Target, a DUF1330 domain-containing protein: MKGYWLILKAEVSDQEAQAKYNRLWRPIEERYEARINPTKVPPLLVEVRDAPHVIVVEFPSPEAAKACYEDSDYQEARRVALRAAPRELMILQGDLG

Starting antibody Fv: VH: EVQLQQSGAELVKPGASVKLSCTASGFTDTQILMHWVKQRPEQGLEWIGRILLKINLTKYDPKFQGKATITADTSSNSAYLQLSSLTSEDTAVYYCSRDGPLVQTGYWGQGTLVTVSA VL: DIQMTQSPSSLSASLGGKVTITCKASQDIGNMVAWYQHKPGKGPRLLIHYAEELLPGIPSRFSGSGSGRDYSFSISNLEPEDIATYYCLQDGTRPTFGGGTKLEIK

Structure prediction before any mutation:
């Protein structure tokens, strides 16, 4: 059973912060075996409000998805990500299939 | 102080199993990612695998699947490496390593010598 | 799987001199490179991570550089305590070490 983050992200307004976040995220991605946009096809946005970017992050388990968010290294990266763009992040619970 | 203390040297017979330990102390961060690394005599370093203690998430190099089993005890901040069906190819020093804040494999234990001898 | 080709396999240099060790990755690794010093009887010591960032307490005579697939590590003003084997590591999903470089000082 996989775990998932769903991220609804605004347009990046601070490119340096985004670059720093990408650097900090890379080892965290490897640590939790995360896969960004596992379908490799952008979502078709049908009814959205102010989040032009939708990101799905897949984890090997629901426990991994939760542990990644609680990881102190991720919390540092998160502070940088929020400087780059506002976002909403949801951890999907239950069996998606 | 931050330390990784590994168990003592092992002399074992072919076909047996051995279990090595590594205990972390002095760390303040919440994620505990422990790695095991092998070094045969006069050879370089080989990554065996790792465990993320909190969620028991393991990953192995394919060369060590079936040979190595990594486990952990979060209550004692310890990781273990079990090696099965020992042969002379398993004679080596085995290191544990732990990630630090934003740094992969920043801390290393002293190594444990395993000698497989008939 | 990412292979790290480290060269040279051994070096001999003079006290006070400078040496450079290289590692080439089989694909772009985005500066996910670490450099280690390994002395007999001790665990490896991390000197540099993220290709060029020195760990706290590491002397500035150690340096790293590179990008993409090509990375270098240098020691200037060589001292007797620098006698060791040096390794690069690609520290991604499945870490891989370079073959090592044994450094001797004449």
């Amino acid at each position: 059973m996989k775990g998932y983050w769903l991220i609804l992200k605004a347009e990046v307004s601070d490119q340096e912060a985004q670059a720093k976040y990408n650097r900090l995220w890379r080892p965290i991605e490897e640590r939790y075996e995360a896969r960004i946009n596992p379908t490799k096809v952008p979502p078709l946005l049908v009814e959205v409000r102010d989040a032009p970017h939708v990101i799905v992050v897949e984890f090997p388990s629901p426990e991994a998805a939760k542990a990644c968010y609680e990881d102190s290294d991720y919390q540092e990266a998160r502070r940088v990500a929020l400087r780059a763009a506002p976002r909403e992040l949801m951890i999907l619970q239950g069996d998606l299939g | 102080e931050v330390q990784l203390q590994q168990s003592g040297a092992e002399l074992v017979k072919p076909g047996a199993s051995v279990k090595l330990s590594c205990t972390a102390s002095g760390f303040t961060d919440t994620q505990i990612l422990m790695h095991w690394v092998k070094q045969r005599p006069e050879q370089g370093l080989e990554w065996i695998g790792r465990i993320l203690l909190k969620i028991n998430l393991t990953k192995y190099d394919p060369k060590f699947q079936g040979k190595a089993t990594i486990t952990a005890d979060t209550s004692s901040n310890s990781a273990y490496l079990q090696l099965s069906s020992l042969t002379s190819e398993d004679t080596a020093v085995y290191y544990c390593s732990r990630d630090g804040p934003l740094v992969q494999t920043g801390y290393w234990g002293q190594g444990t010598l395993v000698t497989v001898s008939a | 799987d990412i292979q790290m080709t480290q060269s040279p396999s051994s070096l001999s240099a003079s006290l006070g001199g400078k040496v450079t060790i290289t590692c080439k990755a089989s694909q772009d690794i985005g500066n996910m490179v670490a450099w280690y010093q390994h002395k007999p009887g001790k665990g490896p010591r991390l000197l540099i991570h993220y290709a060029e960032e020195l760990l706290p307490g590491i002397p500035s005579r150690f340096s790293g550089s590179g990008s993409g697939r090509d990375y270098s590590f240098s020691i200037s003003n060589l001292e007797p305590e620098d006698i060791a084997t040096y390794y690069c590591l690609q520290d991604g999903t499945r870490p891989t070490f370079g073959g090592g470089t044994k450094l001797e000082i004449k």

The site is largely helical. One stretch of the target presents Arg23, Arg26, Pro27, Glu30, Arg31 and Tyr32, followed by Glu33 in a loop, and another runs from Pro60 to Glu76. Residues are numbered sequentially along each chain, not by an antibody scheme. All structures and binding effects here are computed, not measured. Each candidate is made from the working design, the best one so far.

## Heavy-chain P101R

Q: Heavy-chain Pro101, in CDR-H3, only grazes target Asp73. How would you characterise the predicted outcome of P101R?

A: Impaired binding. Arg101 lies against target Pro27 and forms a salt bridge with Glu30, while heavy-chain Lys59 and Leu102 also gain contacts. But heavy-chain Lys54 and Asp99 lose their salt bridges to target Glu70 and Arg31, and heavy-chain Gln31 leaves target Asp71. The new contacts seem not to repay those losses.

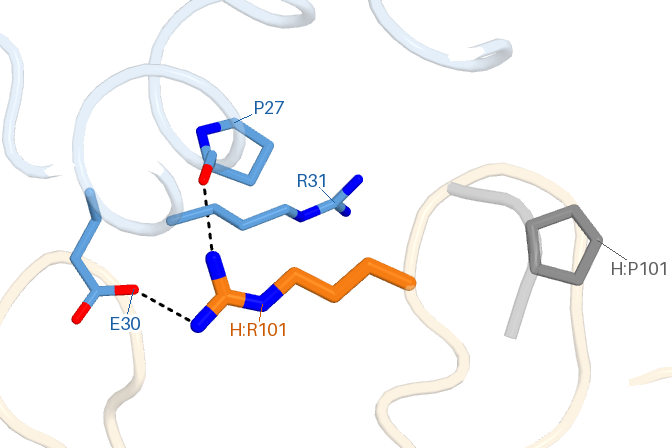
Heavy-chain P101R near target Pro27, Glu30 and Arg31, with the old binder laid onto the new pose and, as in every close-up, the old side chain gray, the new one orange and target residues blue. Dashes in these pictures mark polar contacts in a single prediction; the description keeps to bonds found in a majority of the models.

## Light-chain G92Y

Q: Consider G92Y, where light-chain Gly92 of CDR-L3 just brushes target Glu30. Does it raise, lower or preserve predicted binding?

A: It raises it. Tyr92 rests against target Arg26, with a backbone hydrogen bond to it as well, and heavy-chain Lys59 gains a salt bridge to target Glu30. The ring probably gives the long arginine side chain a surface that glycine cannot. G92Y joins the working design.

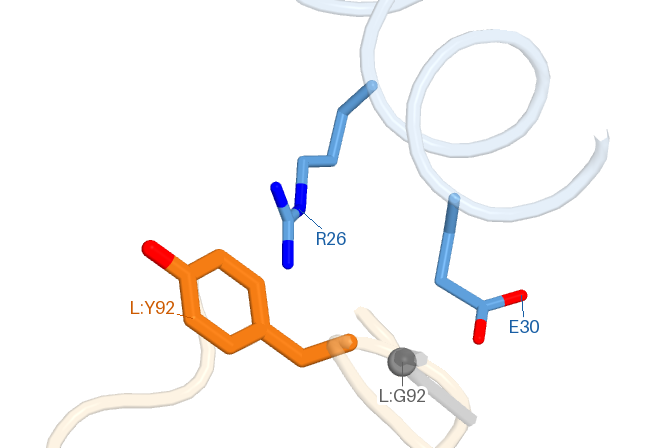
Light-chain G92Y with target Arg26 and Glu30.

## Heavy-chain L52G and Q104E

Q: Heavy-chain Leu52 sits against target Tyr32, and heavy-chain Gln104 against target Pro27. Suppose L52G and Q104E were present. Would the antibody be a poorer binder?

A: Yes, a far poorer one is predicted, with no reliable placement on the target. Glycine removes a hydrophobic side chain, and glutamate brings negative charge near target Glu30. Either could be responsible.

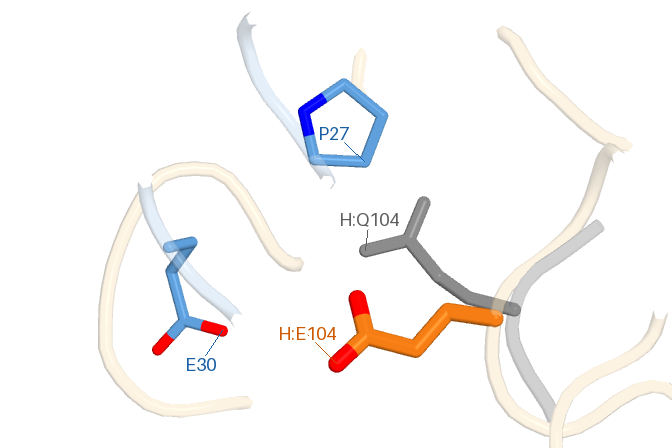
Heavy-chain Q104E near target Pro27 and Glu30, with the variant laid onto the earlier design's pose.

## Heavy-chain G100H

Q: Heavy-chain Gly100 makes only glancing contact with target Asp73. Could you tell me whether G100H loses or gains predicted affinity?

A: It loses a great deal, and the bound arrangement becomes uncertain. The contacts do not explain this, though CDR-H3 may need glycine's small size or backbone freedom to hold its shape.

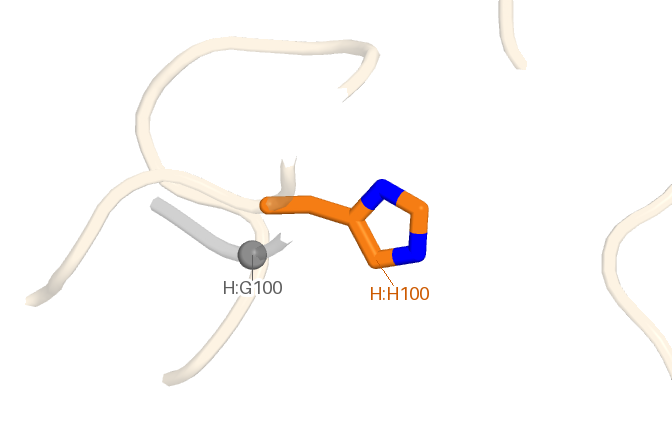
Heavy-chain G100H laid onto the earlier design's pose, with no target residue close enough to be drawn.

## Heavy-chain R50Q

Q: Heavy-chain Arg50 hydrogen-bonds to the backbone of target Glu30 and Arg31 and forms a salt bridge with Glu30. What is the predicted outcome of R50Q?

A: Severely impaired binding, without a trustworthy pose. Glutamine can donate hydrogen bonds, but it is shorter and uncharged, so it probably cannot engage both backbone and carboxylate as arginine does.

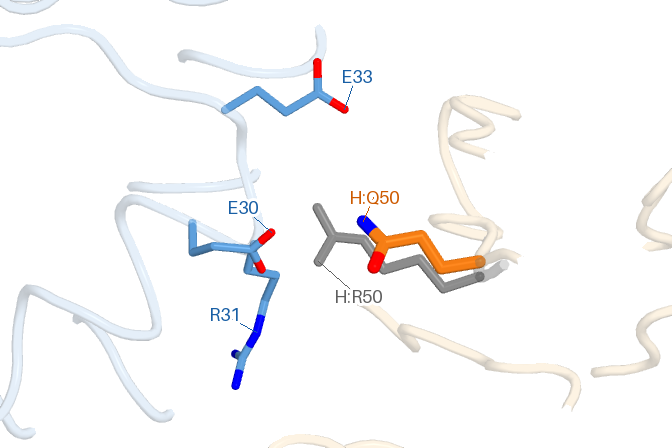
Heavy-chain R50Q near target Glu30, Arg31 and Glu33, with the variant laid onto the earlier design's pose.

## Heavy-chain L57K and light-chain M32T

Q: Heavy-chain Leu57 leans on target Tyr32, while light-chain Met32 covers target Arg26 and Pro27. Consider L57K with M32T. Is predicted binding raised, lowered or preserved?

A: It is sharply lowered. Lys57 merely skims target Glu33, forming no salt bridge, and light-chain Thr32 has no lasting contact. Both positions give up nonpolar packing, a likely cost that cannot be divided between them.

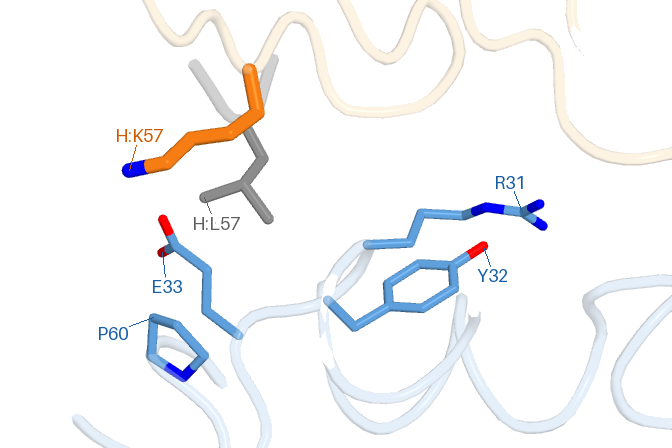
Heavy-chain L57K with target Arg31, Tyr32, Glu33 and Pro60.

## Heavy-chain L57K and light-chain Y92W

Q: Suppose L57K, replacing the heavy-chain leucine against target Tyr32, came with Y92W, replacing the light-chain tyrosine against target Arg26. Would binding be poorer?

A: Yes, far poorer in the prediction, and no dependable pose emerges. Both candidates carrying Lys57 fare badly, which casts suspicion on a charge at this hydrophobic contact. It is never tested alone, however, and the bulkier tryptophan may contribute.

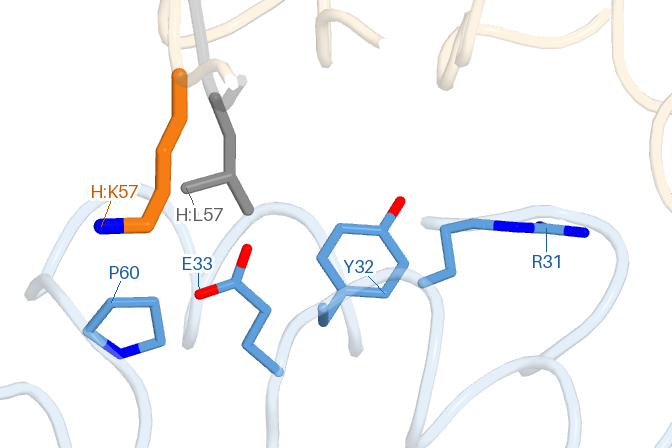
Heavy-chain L57K near target Arg31, Tyr32, Glu33 and Pro60, with the variant laid onto the earlier design's pose.

## Light-chain E53Q

Q: Light-chain Glu53, in CDR-L2, forms a salt bridge with target Arg23. Would you tell me whether E53Q loses or gains predicted affinity?

A: It loses heavily. Gln53 hardly reaches Arg23. Since glutamine has nearly the same shape as glutamate, the negative charge is probably what matters.

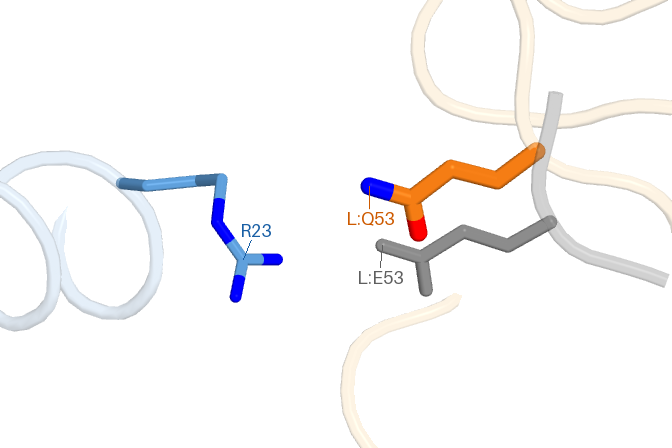
Light-chain E53Q with target Arg23.

## Heavy-chain K54Q and P101N

Q: Heavy-chain Lys54 pairs with target Glu70, and heavy-chain Pro101 lightly touches target Asp73. How would you characterise the predicted outcome of K54Q with P101N?

A: Greatly impaired binding. Gln54 keeps no consistent contact, and Asn101 only brushes target Pro27 and Arg31. The lost salt bridge is a plausible cause, but so is losing proline's restraint on the loop, as both candidates that replace it fall behind.

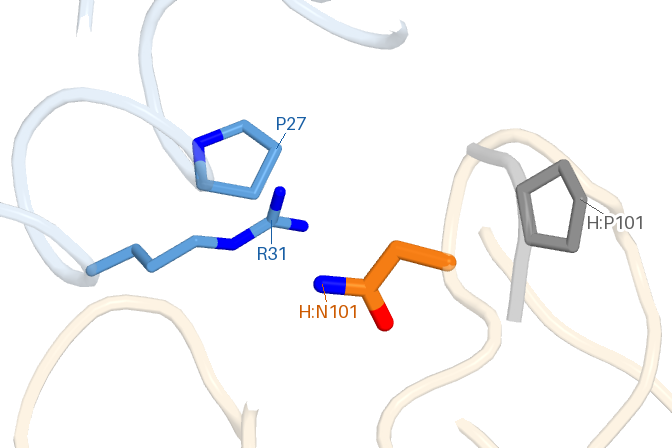
Heavy-chain P101N near target Pro27 and Arg31, with the old binder laid onto the new pose.

## Light-chain M32Y

Q: Consider M32Y, where light-chain Met32 of CDR-L1 lies across target Arg26 and Pro27. Does it raise, lower or preserve predicted binding?

A: It raises it. Light-chain Tyr32 keeps that packing and adds a hydrogen bond to the backbone of target Arg23. Tyrosine seems to suit this helix by offering a broad ring with a donor at its tip. M32Y is carried forward.

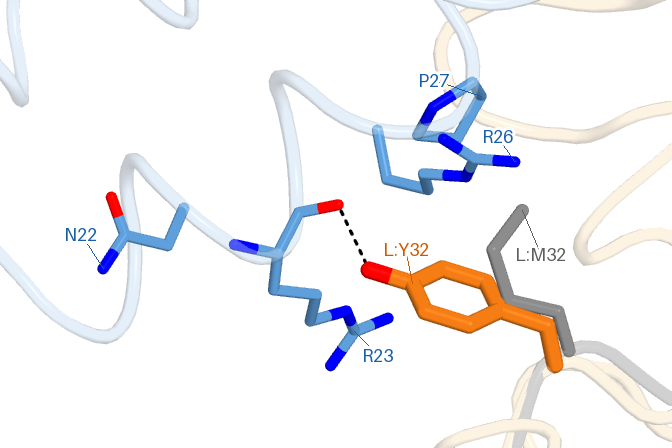
Light-chain M32Y with target Asn22, Arg23, Arg26 and Pro27.

## Light-chain Y32E

Q: Light-chain Tyr32 now bonds to the backbone of target Arg23 and covers Arg26 and Pro27. Suppose Y32E were present. Would the antibody be a poorer binder?

A: Yes, a much poorer one is expected. Glu32 touches target Arg26 and forms a salt bridge with it, but the Pro27 packing and Arg23 hydrogen bond disappear, as does the bridge from heavy-chain Lys54 to target Glu70. Matching a nearby charge apparently cannot replace covering the helix.

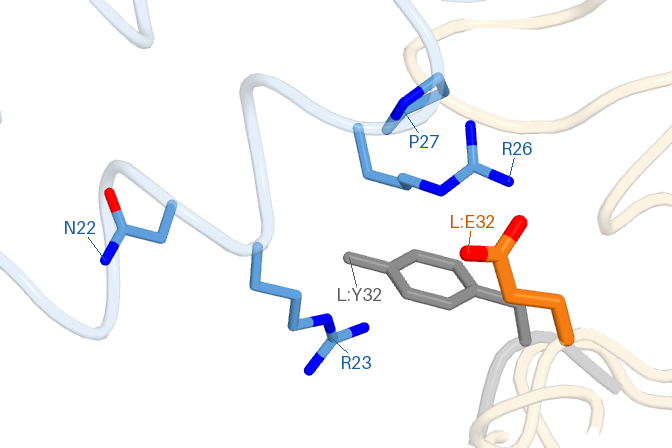
Light-chain Y32E with target Asn22, Arg23, Arg26 and Pro27.

## Heavy-chain R50T

Q: Heavy-chain Arg50 holds target Glu30 through packing, a salt bridge and a hydrogen bond to its backbone. Could you say whether R50T loses or gains predicted affinity?

A: It loses a large amount, and the complex cannot be modelled with confidence. Threonine, like glutamine, lacks arginine's reach and charge, which suggests that one or both are needed here.

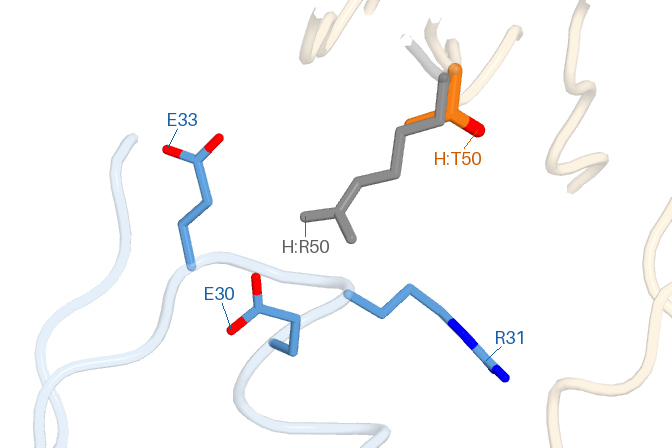
Heavy-chain R50T with target Glu30, Arg31 and Glu33.

## Heavy-chain I55S and D99N

Q: Heavy-chain Ile55 nestles among target Tyr32, Glu63, Ala64 and Ala67, and heavy-chain Asp99 forms a salt bridge with target Arg31. What is the predicted outcome of I55S with D99N?

A: Strongly impaired binding. Ser55 makes no sustained contact, and Asn99 only grazes target Arg31 and Asp73, although heavy-chain Arg50 gains a hydrogen bond to the Arg31 backbone. The uncovered hydrophobic patch, the lost charge pair or both may be to blame.

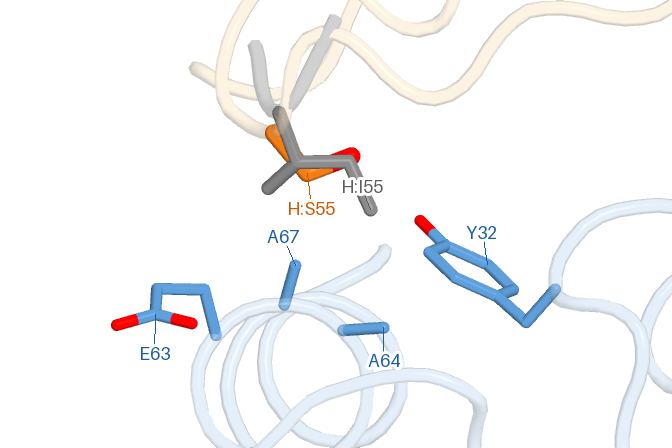
Heavy-chain I55S with target Tyr32, Glu63, Ala64 and Ala67.

## Light-chain Y50F

Q: Consider Y50F, where light-chain Tyr50 lies against target Arg23. Is predicted binding raised, lowered or preserved?

A: It is roughly preserved. Phe50 makes the same contact, so the hydroxyl appears to add little. With no clear gain, the working design keeps tyrosine.

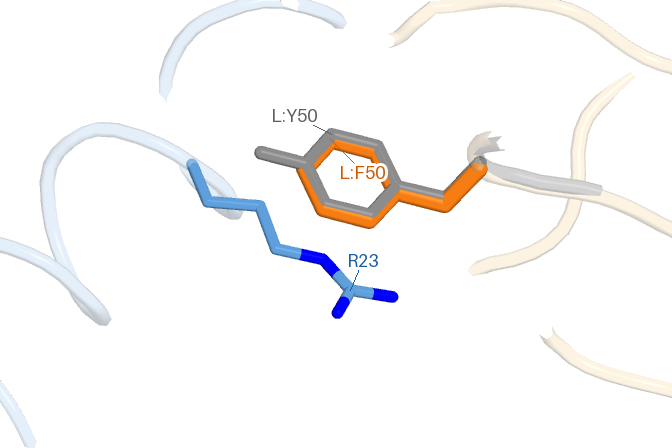
Light-chain Y50F with target Arg23.

## Light-chain Y32F and E53W

Q: Light-chain Tyr32 covers target Arg26 and Pro27 and bonds to the Arg23 backbone, while light-chain Glu53 pairs with Arg23's side chain. Suppose Y32F and E53W were present. Would binding be poorer?

A: Yes, it is predicted to be far poorer. Phe32 keeps the packing without the hydrogen bond, and Trp53 rests on target Arg23 with no charge to offer. Heavy-chain Lys54 also loses its bridge to target Glu70. Given E53Q, the missing acid might be enough, so the hydroxyl's share is unknown.

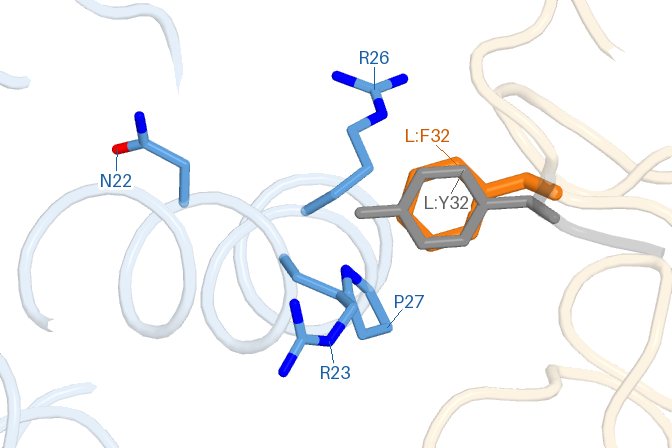
Light-chain Y32F with target Asn22, Arg23, Arg26 and Pro27.

## Light-chain Y50L

Q: Light-chain Tyr50 still rests on target Arg23. Would you tell me whether Y50L loses or gains predicted affinity?

A: It loses affinity. Leu50 fails to stay in contact with the target. Because phenylalanine serves and leucine does not, a flat aromatic face against the arginine probably counts for more than hydrophobicity alone.

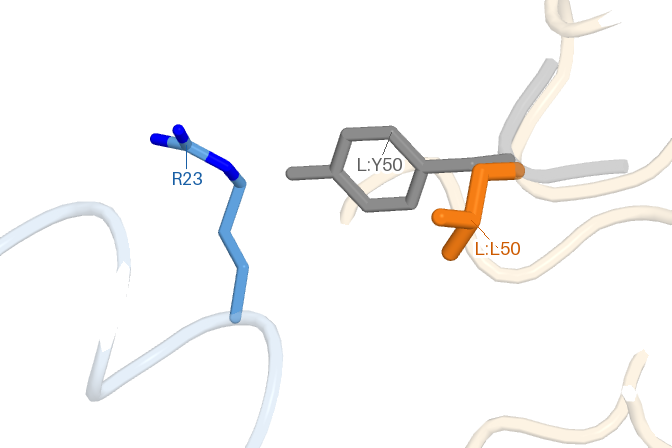
Light-chain Y50L with target Arg23.

## Heavy-chain L33V and light-chain D91S

Q: Heavy-chain Leu33 sits against target Arg31, and light-chain Asp91 has no regular contact with the target. How would you characterise the predicted outcome of L33V with D91S?

A: Improved binding. Val33 still meets Arg31, and Ser91 stays clear of the target. Heavy-chain Arg50 gains a hydrogen bond to the backbone of target Arg31 and moves its salt bridge from Glu30 to Glu33. A smaller neighbour or the removal of an acid may let it settle differently, but neither substitution can be credited alone. Both are kept.

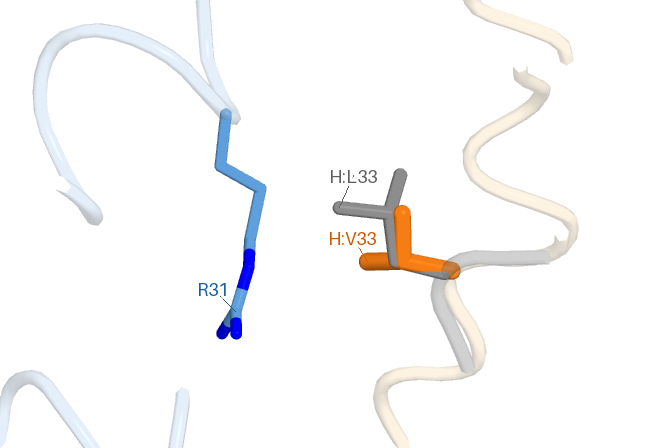
Heavy-chain L33V with target Arg31.

## The resulting design

The best design carries heavy-chain L33V and light-chain M32Y, D91S and G92Y. Its interface is modelled with confidence, and it is predicted to bind far better than the starting antibody.

Its sequence: VH: EVQLQQSGAELVKPGASVKLSCTASGFTDTQIVMHWVKQRPEQGLEWIGRILLKINLTKYDPKFQGKATITADTSSNSAYLQLSSLTSEDTAVYYCSRDGPLVQTGYWGQGTLVTVSA VL: DIQMTQSPSSLSASLGGKVTITCKASQDIGNYVAWYQHKPGKGPRLLIHYAEELLPGIPSRFSGSGSGRDYSFSISNLEPEDIATYYCLQSYTRPTFGGGTKLEIK

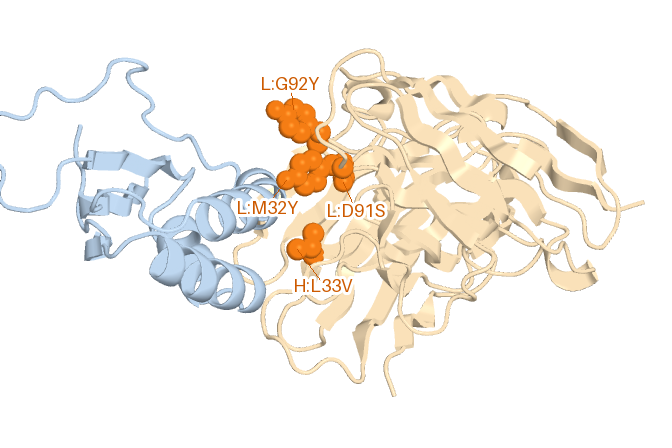
The whole final complex, with the target pale blue, the binder pale orange and side chains that differ from the start as orange spheres.

## What the target wants

Along target Arg23, Arg26 and Pro27, the predictions favor aromatic light-chain residues: tyrosine at 32 and 92, and tyrosine or phenylalanine at 50. They also favor a negative charge at light-chain 53, facing Arg23.

Around target Glu30, Arg31 and Glu33, they favor the long, positive heavy-chain Arg50, and heavy-chain Val33 together with light-chain Ser91. With less certainty, since these positions change only in paired substitutions, they favor hydrophobic heavy-chain Leu52, Ile55 and Leu57 around target Tyr32, and the salt bridges from heavy-chain Lys54 to target Glu70 and heavy-chain Asp99 to target Arg31.

The predictions argue against neutralising established charge pairs, shrinking or charging the hydrophobic residues of CDR-H2, and replacing heavy-chain Gly100 or Pro101, however little those two touch the target. They also disfavor adding a salt bridge at the expense of existing contacts, as with heavy-chain Arg101 or light-chain Glu32.